Side-chain replacements in a minibinder against ArsR

The target was the regulatory protein ArsR from Pseudomonadota, or one domain of it: MKGHAEAAAEMLKQLANSHRLLILCQLIGGEKSVGELCEVIDLSQSAVSQHLAKLRESGIVSAEKRGQMVYYRLCSMEVHALLSTLYLIYCRP

The starting design was a 65-residue minibinder: MSEEKIRELEETYRELLRILRELFDGALRRAGGDGAERRQIRRLSAEAFAIATAMYLSTLREFMS

Modelled complex:
């Protein structure tokens, strides 16, 4: 079964999108809700949610419900290294 | 056939590099003539390309094994 290679290829496919890369770099600093991401990313809430769903399905992020809010966090260590370079350039507060 | 998957992987890698290049070129334009900031951006860019290439090569190696 080629699941390991297929999963890695899917991960790279998700990274090959500028909006998803910017979302991910915002998560380097800690977990965030969709609302918090929309404050810094010029996309609709539905667009951000759709990108996050794809990232969750590929295993790059995970979601946790806390009360009425859903928080997303980066959970792929391999992806974290790449995003740290982008964070220093684009995502500093 | 794995040849098709390898081609798709290569296209994905090329797209990722294109996006990274555009992002870093934009950062260099915003830095203007600030030499220290430009050197940091170039260092980070080289690191980002190296990491992306390593991810691609690791995945490619698994497809071929």
């Amino acid at each position: 079964m080629k699941g390991h290679a297929e999963a890695a290829a899917e991960m790279l496919k998700q990274l090959a999108n500028s909006h998803r890369l910017l979302i991910l770099c915002q998560l380097i600093g800690g977990e965030k809700s969709v609302g918090e991401l929309c404050e810094v990313i010029d996309l609709s809430q539905s667009a951000v949610s759709q990108h996050l769903a794809k990232l969750r399905e590929s295993g790059i992020v995970s979601a946790e419900k806390r009360g009425q809010m859903v928080y997303y966090r980066l959970c792929s260590m391999e992806v974290h290294a790449l995003l740290s370079t982008l964070y220093l350039i684009y995502c500093r507060p | 056939m794995s040849e098709e998957k390898i081609r798709e992987l290569e296209e994905t890698y090329r797209e990722l590099l294109r996006i990274l290049r555009e992002l870093f070129d934009g950062a260099l334009r915003r830095a203007g003539g600030d030499g220290a900031e430009r050197r940091q951006i170039r260092r980070l860019s080289a690191e980002a390309f190296a990491i992306a290439t390593a991810m691609y090569l690791s995945t490619l190696r698994e497809f071929m094994s």

Every structure and outcome described here came from computational prediction, and none was measured.

The site was mostly helical and largely nonpolar. One part ran from target A5 to L22, including a short loop at A16 and N17, and the other from target E78 to Y90. The binder laid two helices across both. Each variant was built from the working design, the best so far, and compared with it. Replacements were always in the binder, and target residues are labelled as such.

1. A27->I with I51->E ranked far lower than the starting design, and no reliable pose emerged. In helix 1, A27 had grazed target I89 and Y90, while I51 in helix 2 had rested against target A81 and L82. Burying a charge on that nonpolar patch was probably costly, though crowding at position 27 could also have contributed.

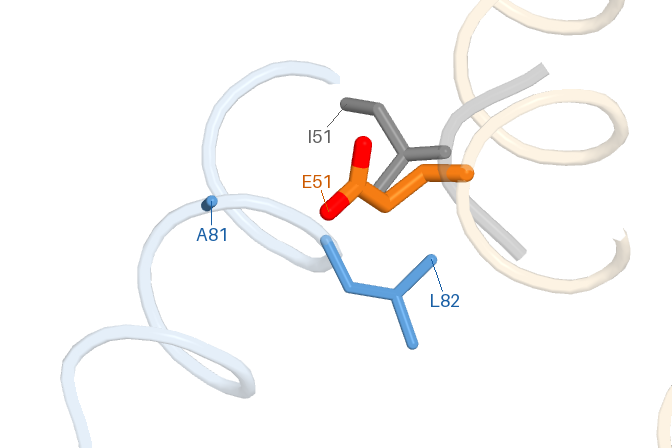
I51->E beside target A81 and L82, with the old side chain gray, the new one orange and target residues blue. Only one of the repeated predictions is pictured each time, with dashes for its possible hydrogen bonds; only those that persist from model to model count as bonds in the text.

2. I19->H with A27->W made the modelled interaction much weaker and left the binder's placement uncertain. I19, in helix 1, had covered target A16, N17 and S18. A polar histidine may have fitted that loop region poorly, or tryptophan may have been too large for alanine's space.

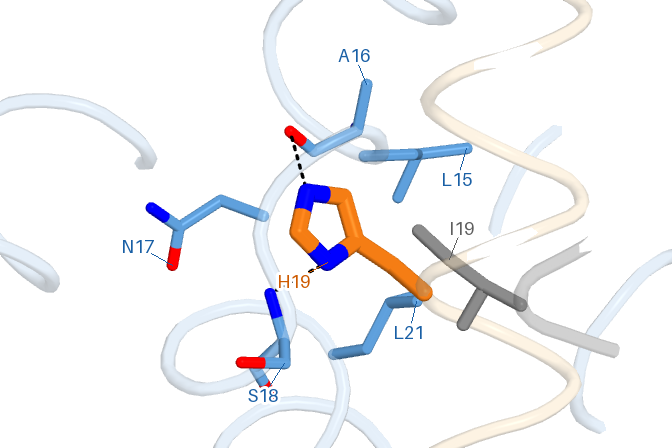
I19->H with target L15, A16, N17, S18 and L21.

3. I51->L was predicted to bind worse. Leucine still met target A81 and L82, but nearby binder M55 lost its contact with target E78. Because the two side chains differ in branching rather than size, the patch seemed sensitive to shape as well as hydrophobicity.

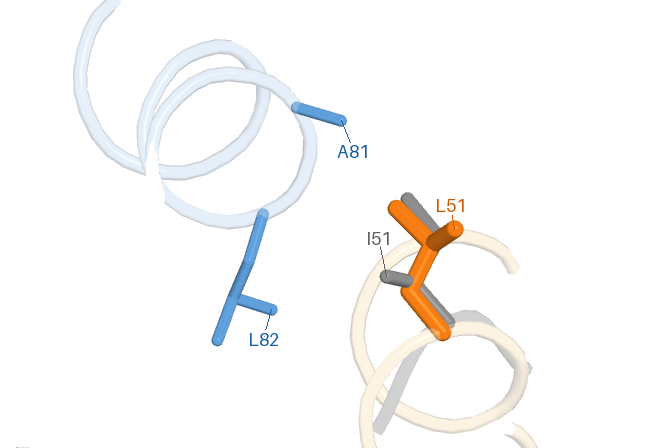
I51->L beside target A81 and L82.

4. T59->I with F63->K, near the end of helix 2, ranked lower. I59 kept threonine's contacts with target A8 and A9 and added target L12. F63 had covered target A5, E6 and A9, whereas K63 touched the first, formed a salt bridge with the second and missed the third. The gains may not have repaid the loss of the aromatic ring, although neither replacement was tested alone.

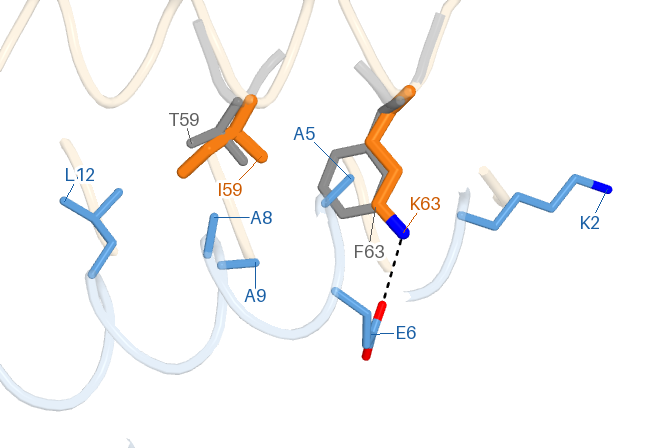
T59->I and F63->K with target K2, A5, E6, A8, A9 and L12.

5. E47->R strengthened the modelled interaction, and this variant became the working design. Both side chains lay against target T85 from helix 2. Elsewhere, binder R30 lost its packing with target Y90, as did binder M55 with target E78. The contacts did not explain the gain, though the reversal of charge may have mattered.

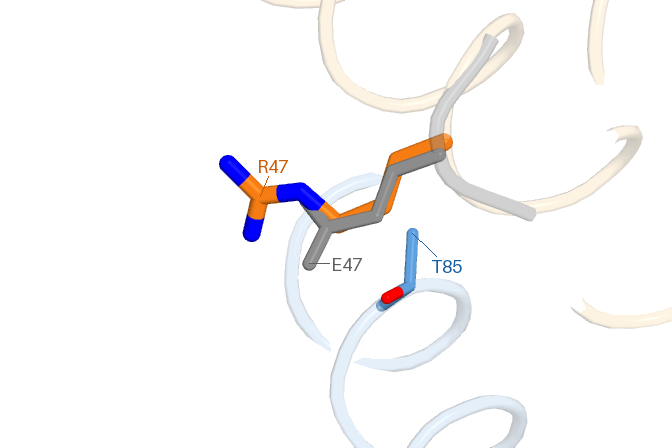
E47->R beside target T85.

6. E15->W was predicted to bind much worse, with no dependable pose. E15, in helix 1, had leaned on target A16 in the loop. A flexible glutamate can touch a surface while keeping its charge in water, and a broad, rigid tryptophan perhaps could not fit the same space.

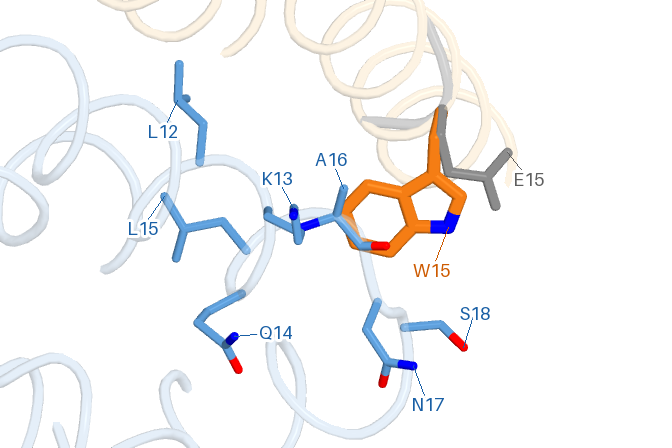
E15->W laid onto the earlier design's pose, with target residues L12 through S18.

7. T12->F with M55->V ranked far lower, and the complex could not be modelled with confidence. From helix 1, binder T12 had touched target L12 and K13, while M55 had reached the same target leucine from helix 2. Phenylalanine may have crowded one side of it, or the shorter valine may have left a gap on the other.

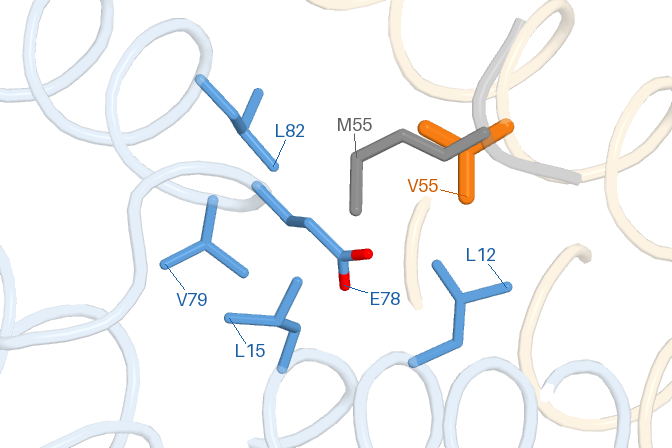
M55->V laid onto the earlier design's pose, with target L12, L15, E78, V79 and L82.

8. R47->E with F63->L weakened the modelled interaction sharply. The restored glutamate only brushed target T85, and L63 kept target A5 while losing target E6 and A9. A new salt bridge between binder E8 and target K13 did not compensate. Undoing the earlier gain at position 47 probably accounted for some of the loss, and reduced coverage at 63 may have added to it.

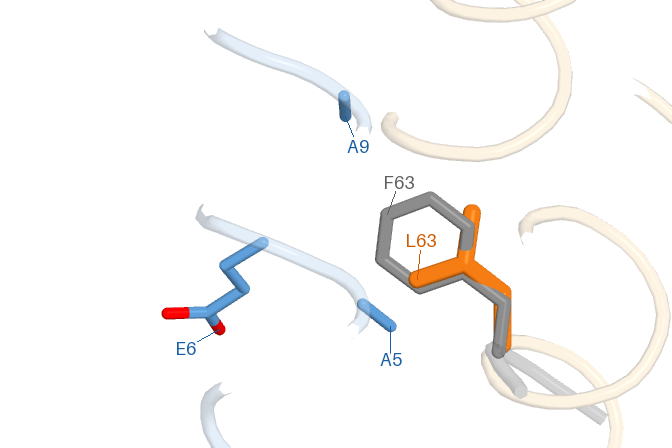
F63->L beside target A5, E6 and A9.

9. R47->V ranked lower. Valine sat against target T85 as arginine had, so the contacts offered no explanation. Its lack of a polar group, or its weaker tendency to form helices, may have counted against it.

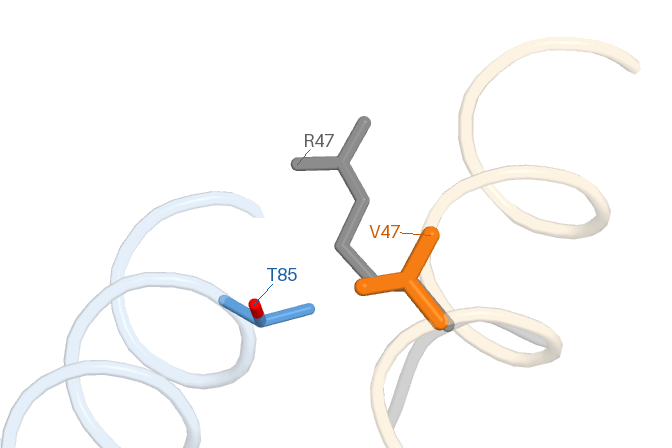
R47->V beside target T85.

10. L16->V, in helix 1, was predicted to bind far worse. Valine retained leucine's partners, target L15 and A16, and new contacts even appeared elsewhere with target L86, I89 and Y90. The partners alone therefore did not account for the drop. One possibility was that the shorter side chain touched the same surface while filling the space less well.

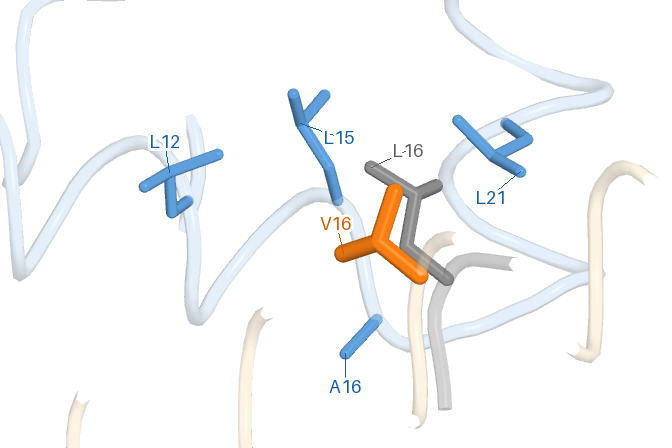
L16->V with target L12, L15, A16 and L21.

11. With T12->W and L23->Q, both in helix 1, the modelled interaction became much weaker and had no trustworthy geometry. Binder T12 had met target L12 and K13, and L23 had lain against target Y90. An aromatic ring at position 12 was again suspect, but a polar amide in place of leucine could equally have done the damage.

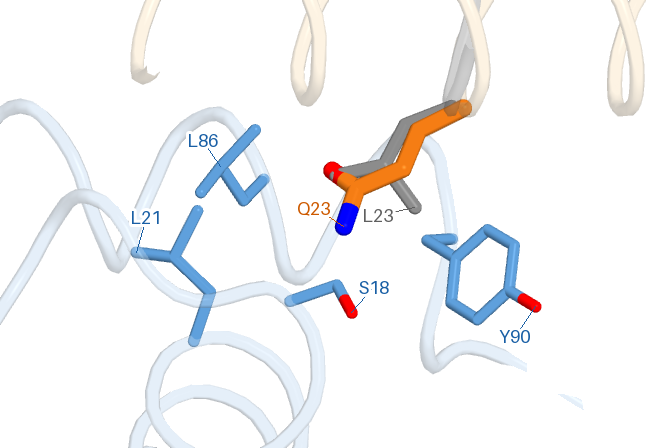
L23->Q laid onto the earlier design's pose, with target S18, L21, L86 and Y90.

12. A27->L with L44->M ranked far lower, leaving the pose unresolved. A27 had just reached target I89, while L44 in helix 2 had nestled among target T85, L88 and I89. Every enlargement of A27 had now accompanied a large loss, which suggested limited room. Each had come with another replacement, however, and here methionine might have been a poor match for leucine's niche.

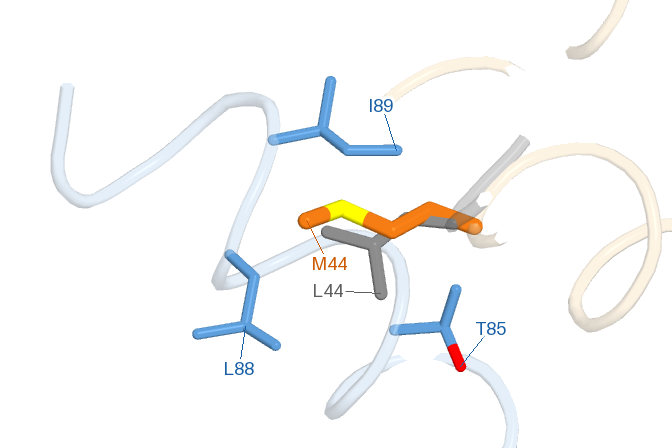
L44->M beside target T85, L88 and I89.

13. R47->H left the ranking about the same, so the working design kept arginine. Histidine made lighter contact with target T85, while binder L23, R30 and M55 picked up target L86, Y90 and E78, respectively. Taken with the glutamate and valine results, this suggested that a polar, non-acidic side chain mattered more here than close packing.

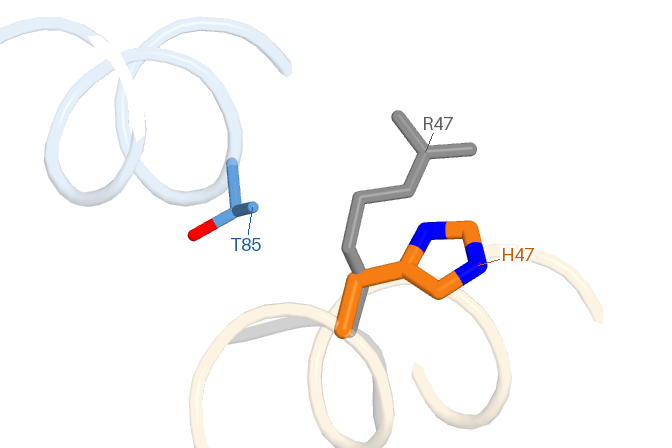
R47->H beside target T85.

14. R30->Y made the modelled interaction far weaker, and the binder could not be placed reliably. R30, late in helix 1, had only skimmed target I89, Y90 and R92. Such light contacts did not explain so large an effect, though a stiff ring may have been harder to accommodate than flexible arginine.

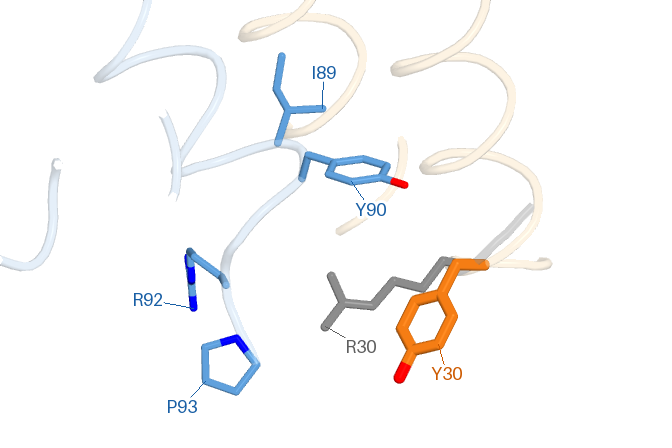
R30->Y laid onto the earlier design's pose, with target I89, Y90, R92 and P93.

15. L23->F with E37->R was predicted to bind better, and both entered the working design. Where L23 had touched target Y90, F23 spread across target S18, L21 and L22. In helix 2, E37 had lacked a steady partner, but R37 hydrogen-bonded to the backbone of target L88 and I89, despite the like charge of target R92 nearby. Binder K5 lost its salt bridge to target E6. The broader packing, the new hydrogen bonds or both could have supplied the gain.

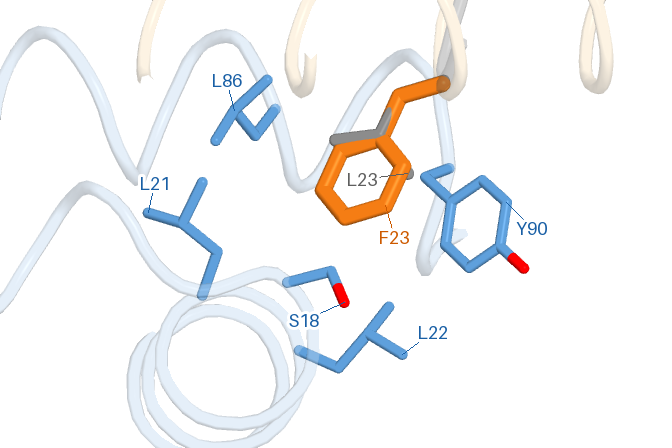
L23->F with target S18, L21, L22, L86 and Y90.

16. F63->I ranked about level and was not kept. The ring's contacts with target A5, E6 and A9 shrank to a glancing touch on target A5, and binder L9 lost target A9. The ring thus appeared dispensable in this design, a reason for caution in blaming position 63 for the losses in variants 4 and 8.

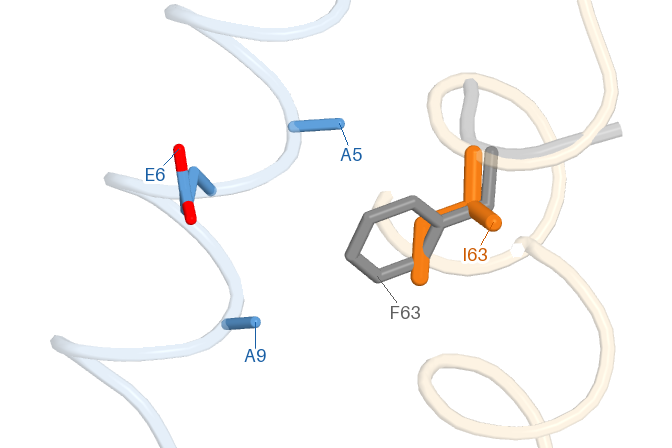
F63->I beside target A5, E6 and A9.

17. E15->F with M55->Y was predicted to bind much worse and gave no convincing pose. E15 had contacted target A16, and M55 target L12. The result echoed that of tryptophan at position 15, consistent with aromatic bulk being unwelcome by the loop, but tyrosine might also have overfilled methionine's space.

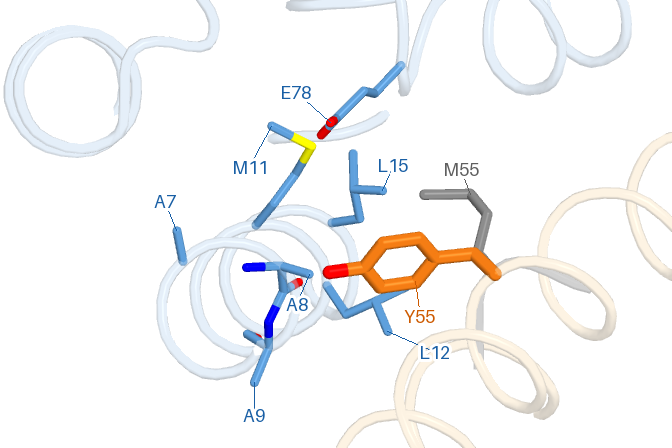
M55->Y laid onto the earlier design's pose, with target A7, A8, A9, M11, L12, L15 and E78.

18. R47->F with A48->S, neighbours in helix 2, ranked lower. Position 47 only grazed target T85 before and after, while S48 exchanged alanine's packing against that threonine for a hydrogen bond. Among other shifts, binder K5 regained its salt bridge and binder R37 lost its bond to target L88. Serine's bond may not have repaid the cost of shedding water, or position 47 may have missed its polar group.

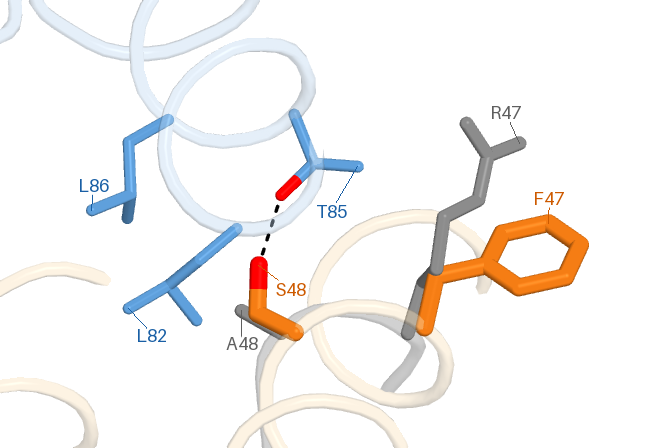
A48->S and R47->F with target L82, T85 and L86.

19. T12->D made the modelled interaction stronger and was carried forward. Aspartate stayed against target K13 but released target L12, which binder L9 now reached. Binder I19 gained target L21, F23 took over target L86 from binder L20, and R37 lost its hydrogen bonds to the target backbone. A small acidic residue plausibly suited the neighbouring lysine, although no salt bridge between them appeared.

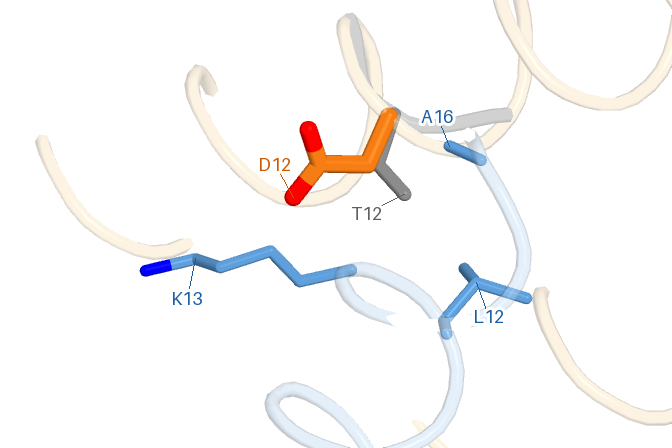
T12->D with target L12, K13 and A16.

The best design overall carried T12->D, L23->F, E37->R and E47->R, had a confidently predicted interface and ranked far higher than the start: MSEEKIRELEEDYRELLRILREFFDGALRRAGGDGARRRQIRRLSARAFAIATAMYLSTLREFMS

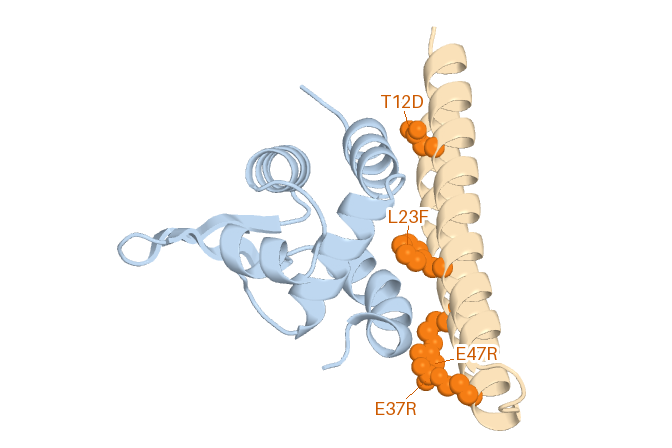
The whole final complex, with the target pale blue, the binder pale orange and side chains that differ from the start as orange spheres.

The predictions favored a closely fitted hydrophobic face on both helices. On helix 1, that meant leucine at 16 against target L15 and A16, isoleucine at 19 over the loop, and phenylalanine at 23 spanning target L21, L22, L86 and Y90, with binder F24 alongside. On helix 2, L44, A48 and I51 covered the stretch from target A81 to I89, and M55 met target M11, L12 and L15. The clearest evidence for exact shape came from positions 16 and 51, where even conservative replacements ranked lower. Position 63 accepted either phenylalanine or isoleucine.

Around that face, the predictions favored aspartate at 12 beside target K13 and arginine or histidine at 47 near target T85. They also favored keeping glutamate at 15 and arginine at 30, which ended up hydrogen-bonded to target Y90. F23 and R37 were supported only as a pair. The choices to avoid were glutamate or valine at 47 and aromatic rings at 15 or 30. Less certainly, because the evidence came from paired replacements, the predictions also disfavored rings at 12, larger side chains in place of A27 and a charge at 51.